Editing an antibody against an ArsR-type helix-turn-helix protein

A helical glutamate stands out in this binding site, where a single antibody loop meets it with backbone hydrogen bonds, a serine hydroxyl and an arginine. The target is an HTH arsR-type domain-containing protein, and the binder is an antibody Fv. All structures and binding outcomes here come from computation, not experiment.

Target sequence: MENDERLDAVFFALSDKRRRLLLAELAAGPRSVSELATITGMKLSATSKHIALLEAGSLLFKTRHKREVYCHLNFDVWQEVTSYIAMHAKFWSGRIDELEAHLKDTGAR

Starting design: VH: QVQLVQSGGEVKKPGASVKVSCKASGYTFTKYNLSWVRQAPGQGLEWMGWIYPARGITNYEQKFQGRVTMTTDTSTGTAYMELRSLTSDDTAVYYCARVSYIENSIGYFRYMDVWGQGTTVTVSS VL: DIQLTQSPDSLAVSLGERATINCKSSQSLKGFLSDYNRLAWYQQKPGQPPKLLIYWASNRASGVPDRFSGSGSGTDFTLTISSLQAEDVAVYYCQQAHQGKWTFGGGTKVDIK

Numbering runs sequentially along each chain and follows no antibody scheme. Binder residues are marked heavy or light, and unmarked residues belong to the target. The glutamate is E80, which forms an acidic patch with D76. Light CDR1 covers this patch and nearby hydrophobic residues, heavy CDR3 lies along Q79, and heavy CDR2 meets P30 and H65. Each candidate is made from the template, the best design so far, and compared with it.

1. Q: Light R38 rests against D76 and forms salt bridges with D76 and E80. If the binder carries light R38Y, does predicted binding get stronger? A: No, it is predicted to weaken greatly, and the template stays. The candidate has no reliable pose, so its contacts cannot be read. Losing charge pairing with the acidic patch is a plausible cause in this starting design.

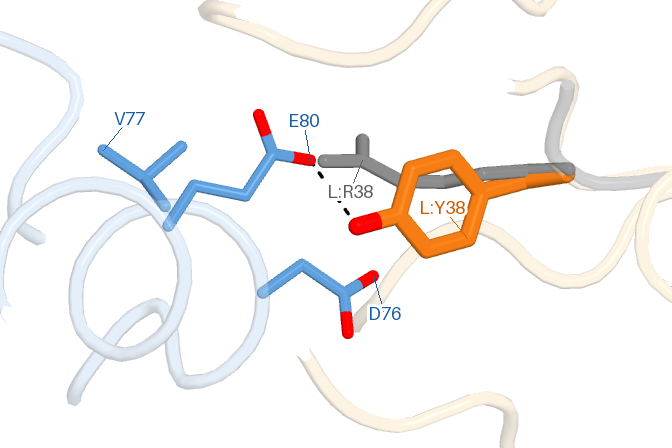
Light R38Y is shown near target D76, V77 and E80, with the old side chain gray, the new one orange and target residues blue. Dashes in these pictures mark polar contacts in a single prediction; the text follows the consensus of the predictions, so the two can differ.

2. Q: Light Q99, in CDR3, lies against F61. In which direction does light Q99N shift affinity? A: Upward; predicted affinity rises, and this becomes the template. Asparagine keeps the F61 contact, while light L33 loses a backbone hydrogen bond to N3. A shorter amide may fit with less flexibility to give up, but the contacts do not explain the gain.

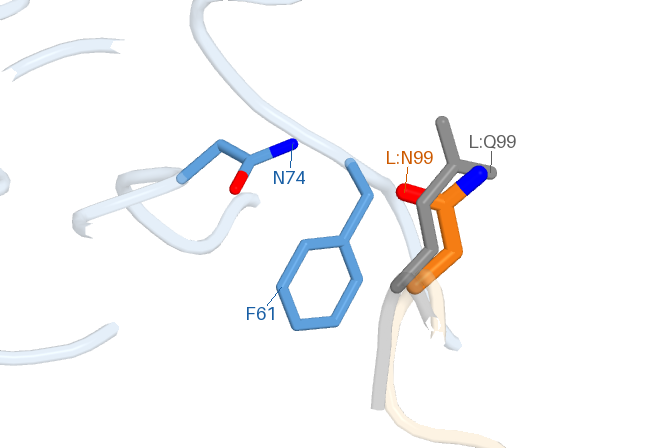
Light Q99N is shown beside target F61 and N74.

3. Q: Heavy E103, in CDR3, leans on Q79. What's the binding verdict on heavy E103R? A: Indifferent: no real change is predicted, and the edit is not kept. Arginine only grazes Q79. Since reversing the charge matters so little, this side chain probably contributes little to the interface.

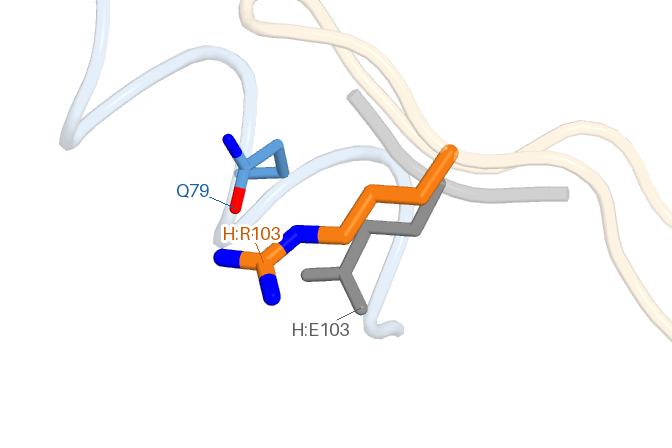
Heavy E103R is shown beside target Q79.

4. Q: Heavy R55, in CDR2, hydrogen-bonds to the P30 backbone and pairs with E35, close to the like charge of R31. Light G31, in CDR1, brushes R6 and E80. Should heavy R55H with light G31R be avoided? A: Yes, predicted binding drops, and the template stays. Heavy H55 only skims P30 and R31. Light R31 forms salt bridges with D76 and E80 and a hydrogen bond to Q79, while heavy CDR3 loses contacts with F75 and S83. The losses may outweigh the new charge pairs, though neither edit is tested alone.

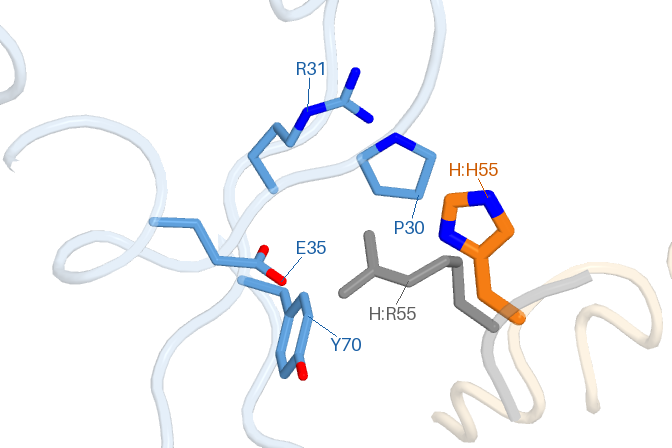
Heavy R55H is shown among target P30, R31, E35 and Y70.

5. Q: Light L33, in CDR1, nestles against L7, E80 and V81, and its backbone bonds to E80. If the binder carries light L33R, does binding get stronger? A: No, it is predicted to weaken instead, so leucine stays. Arginine reaches S83, Y84 and M87, the pose shifts, and heavy I57 and heavy T58 lose contacts with H65. A charged group probably suits the hydrophobic surface of L7 and V81 poorly, and settling elsewhere may pull the binder along.

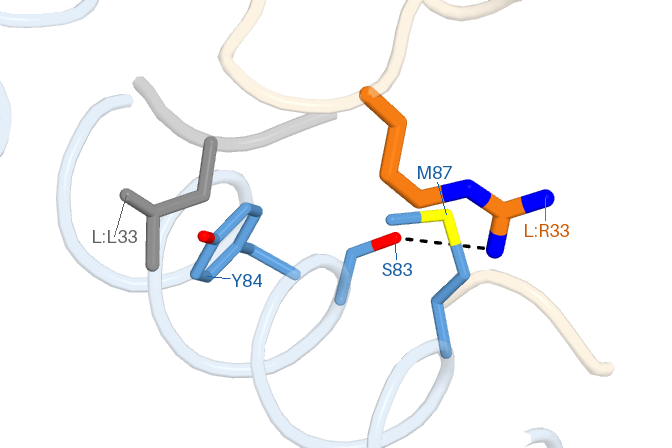
Light L33R is shown near target S83, Y84 and M87, with the template laid onto the candidate's pose.

6. Q: In CDR3, heavy S105 bonds through its backbone to S83, and heavy G107 just reaches Q79. In which direction do heavy S105D and heavy G107Y shift affinity? A: Downward; predicted affinity drops steeply, and neither is kept. Tyrosine lies against Q79 and E80, but aspartate finds no stable contact, and heavy Y108 leaves F75. Negative charge near an acidic patch could be responsible, as could replacing a flexible glycine with a bulky ring.

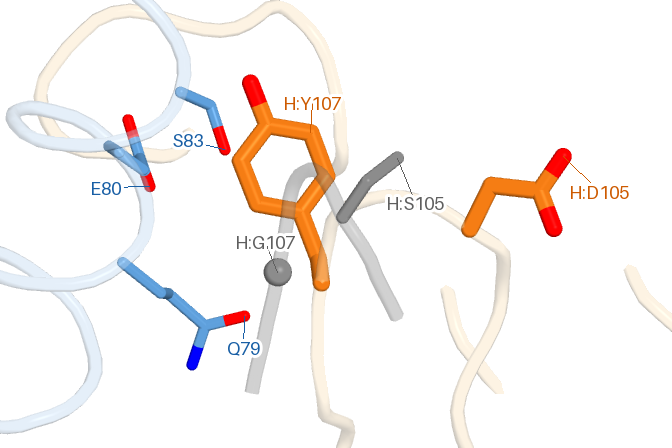
Heavy G107Y and heavy S105D are shown with target Q79, E80 and S83.

7. Q: Heavy Y52, in CDR2, sits against P30, and light G31 faintly touches R6 and E80. What's the verdict on heavy Y52R with light G31M? A: Unfavorable: much weaker predicted binding, so the template stays. No dependable pose emerges to explain it. Aromatic rings sit well against proline, so losing the tyrosine may hurt, but crowding from the methionine is also possible.

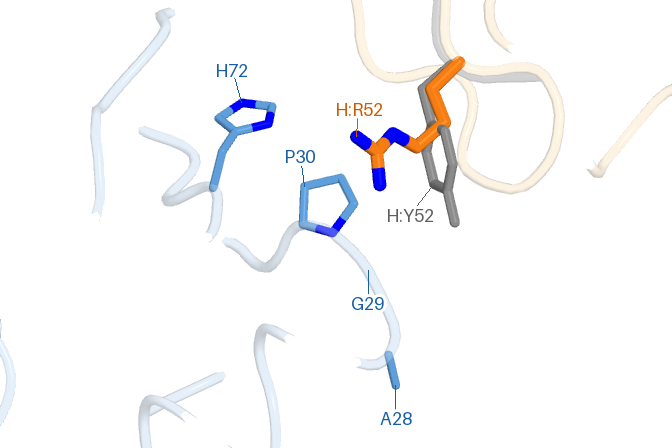
Heavy Y52R is shown near target A28, G29, P30 and H72, with the candidate laid onto the template's pose.

8. Q: Heavy Y108, in CDR3, covers F75 and D76, while light G31 grazes R6 and E80. Should heavy Y108R with light G31Y be avoided? A: Yes, computed binding drops, and both are left behind. Heavy R108 makes only a backbone hydrogen bond to Q79. Light Y31 rests on D76 and E80, and its neighbor light F32 trades a backbone bond to R6 for one to N3. That loop may prefer glycine, although each replacement of light G31 comes with another edit that could explain the loss.

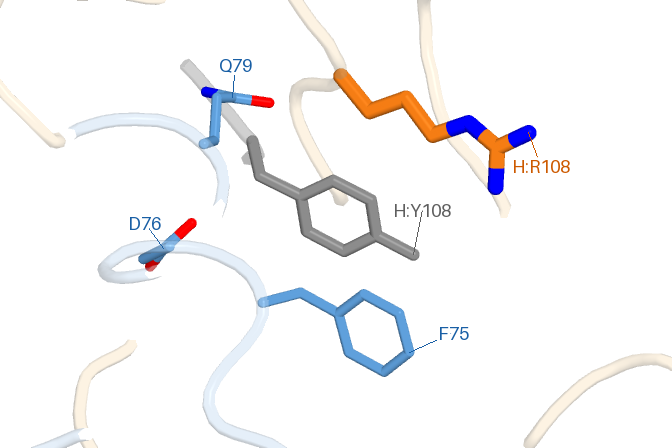
Heavy Y108R is shown beside target F75, D76 and Q79.

9. Q: In the present template, light R38 only brushes D76. If the binder now carries light R38Y, does binding get stronger? A: Yes, it is predicted to strengthen, and this becomes the template. Tyrosine lays its ring against D76 and hydrogen-bonds to E80. The only sequence difference from candidate 1 is light Q99N. With that edit present, the arginine's salt bridges are already absent from the model, so tyrosine probably has little to displace and something to add. An edit's value can depend on its background.

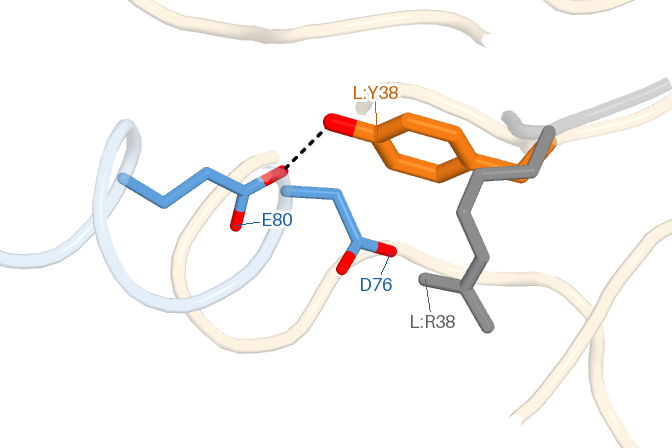
Light R38Y is shown beside target D76 and E80.

10. Q: Heavy T58, in CDR2, rests on H65 and hydrogen-bonds to it through both backbone and side chain. Light A97, in CDR3, has no lasting target contact. In which direction do heavy T58A and light A97H shift affinity? A: Neither; predicted affinity is about unchanged, and the template stays. Heavy A58 keeps the backbone bond and packing but lacks the hydroxyl's bond. Light H97 just reaches D76, and heavy R110 gains a salt bridge there. Both edits may be neutral, or a loss and a gain may cancel.

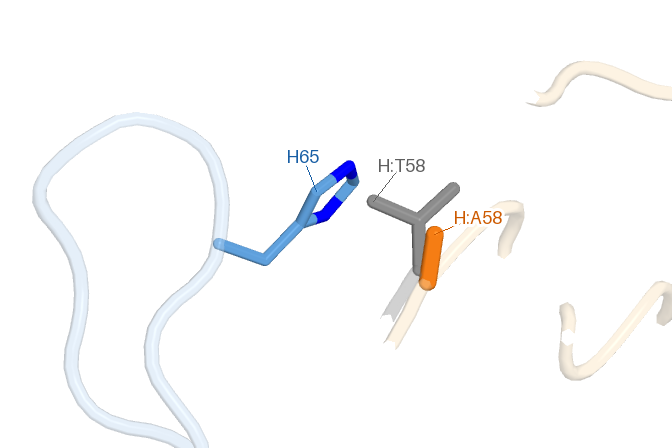
Heavy T58A is shown beside target H65.

11. Q: Heavy T58 still lies against H65, bonded through backbone and hydroxyl. What's the verdict on heavy T58A alone? A: Unfavorable: far weaker predicted binding, so threonine stays. The candidate settles into no trustworthy pose, which suggests that the threonine side chain helps anchor this loop on H65. Candidate 10 differs only by light A97H, so that histidine appears to compensate for the loss.

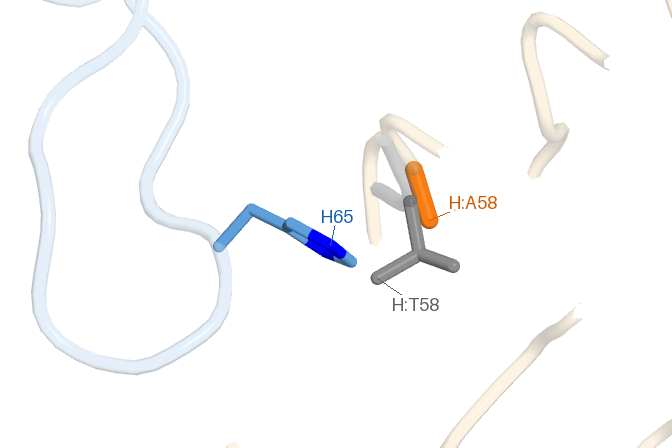
Heavy T58A is drawn with target H65.

12. Q: Heavy I106, in CDR3, skims Q79, E80 and S83. Light L33 contacts N3, L7, E80 and V81, with a backbone bond to E80. Should heavy I106L with light L33G be avoided? A: Yes, predicted binding drops sharply, and the template stays. The pose is too uncertain to show new contacts. Glycine removes a well-packed side chain and loosens the loop, which could explain the result, but the heavy edit may contribute too.

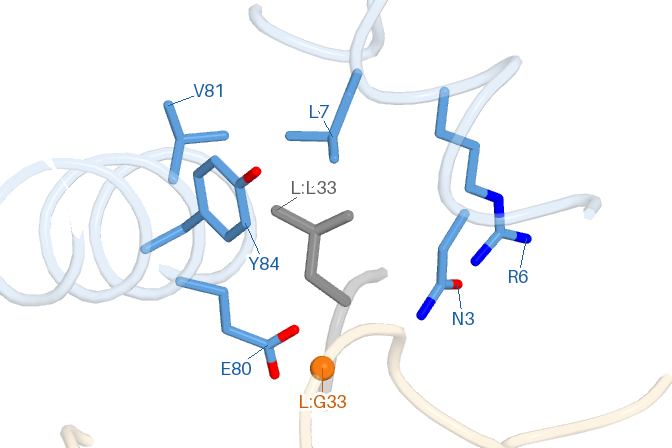
Light L33G is shown near target N3, R6, L7, E80, V81 and Y84, with the candidate laid onto the template's pose.

13. Q: Neither heavy N33, in CDR1, nor heavy Y101, in CDR3, touches the target consistently. If the binder carries heavy N33T and heavy Y101F, does binding get stronger? A: No, it is predicted to weaken greatly, and neither is kept. The new residues also lack steady contacts, and heavy E103 leaves Q79. That hardly explains so large a drop; one or both original residues may support the shape of the loops.

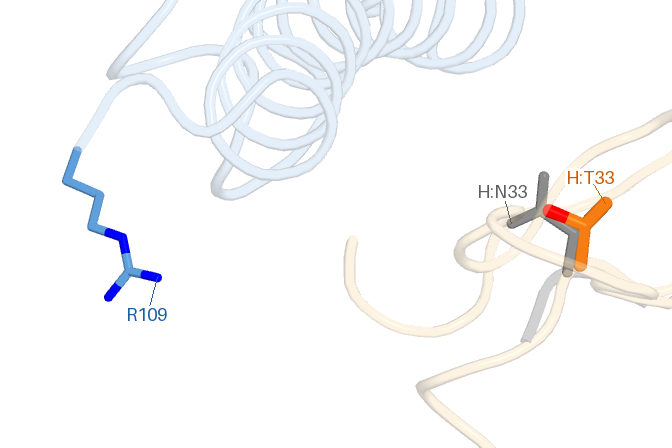
Heavy N33T is shown with target R109.

14. Q: Heavy Y52 rests on P30, and heavy S105 makes a backbone hydrogen bond to S83. In which direction do heavy Y52H and heavy S105G shift affinity? A: Downward; predicted affinity drops, and the template stays. Histidine contacts G29 and P30, while glycine has no stable partner. The pose shifts, light L33 leaves V81, and heavy CDR3 loses contacts with Q79. A smaller ring or a looser loop may seat the binder less well.

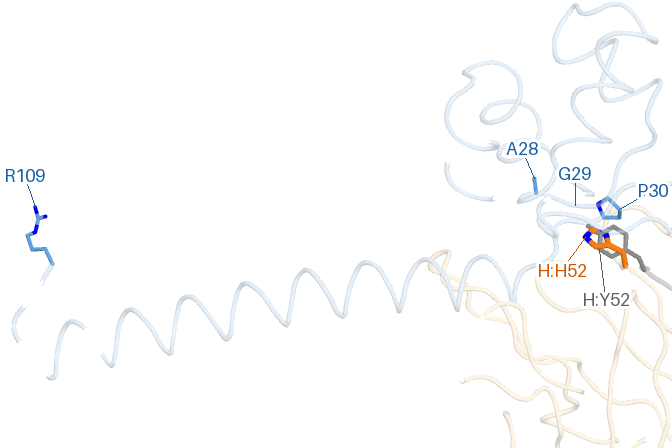
Heavy Y52H is shown among target A28, G29, P30 and R109.

15. Q: Heavy Y108 lies across F75, D76 and Q79, and light A97 has no regular target contact. What's the verdict on heavy Y108H with light A97H? A: Favorable: stronger predicted binding, and both edits join the template. Heavy H108 bonds through its backbone to Q79, light H97 hydrogen-bonds to D76, and heavy R110 forms a salt bridge with D76. Light F32 gains contact with G57 and light L33 with R6, while heavy residues 103 to 105 let go of Q79 and S83. Polar partners for D76 probably help, in keeping with candidates 10 and 11, but this gain belongs to the pair.

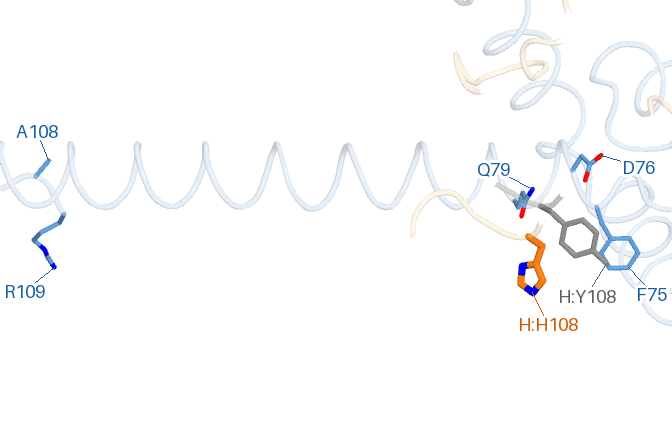
Heavy Y108H is shown with target F75, D76, Q79, A108 and R109.

Candidate 15 is the best design overall, carrying light Q99N, light R38Y, light A97H and heavy Y108H. It is predicted to bind far better than the start, and its interface is modelled with confidence.

Final design: VH: QVQLVQSGGEVKKPGASVKVSCKASGYTFTKYNLSWVRQAPGQGLEWMGWIYPARGITNYEQKFQGRVTMTTDTSTGTAYMELRSLTSDDTAVYYCARVSYIENSIGHFRYMDVWGQGTTVTVSS VL: DIQLTQSPDSLAVSLGERATINCKSSQSLKGFLSDYNYLAWYQQKPGQPPKLLIYWASNRASGVPDRFSGSGSGTDFTLTISSLQAEDVAVYYCQQHHNGKWTFGGGTKVDIK

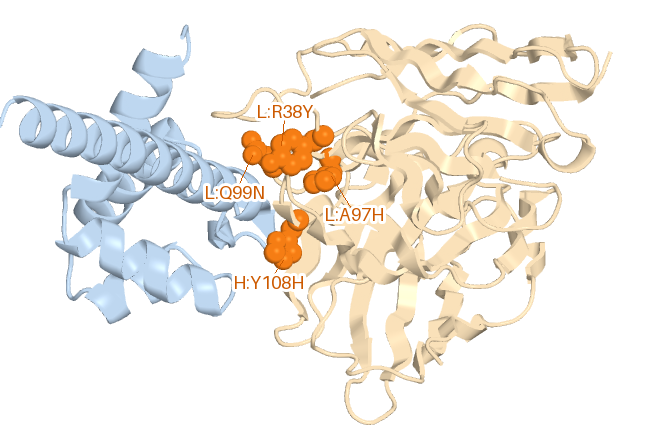
The whole final complex is shown with the target pale blue, the binder pale orange and the side chains that differ from the start as orange spheres.

At the target's acidic patch, the predictions favor well-placed hydrogen bonds, and adding positive charge is not enough by itself. Light Y38 bonds to Q79 and E80, while light H97 and heavy R110 hold D76, with a histidine nearby at heavy 108. The short amide of light N99 meets F61 and N74, and light Y38 is favored only with it present.

On either side, the predictions favor keeping the original anchors. Aromatic light F32 covers V10 and V77, and aliphatic light L33 covers L7 and V81, with both backbones bonded to E80. In heavy CDR2, the favored design offers H65 the hydroxyl of heavy T58, P30 the ring of heavy Y52, and E35 the positive charge of heavy R55.

The clearest edits to avoid are light L33R and heavy T58A on its own. Pairs that replace light G31, heavy Y52, heavy R55 or heavy S105 also lower predicted binding, though the blame cannot be assigned to one edit. The same holds for heavy N33T with heavy Y101F, so even residues without steady target contacts deserve care.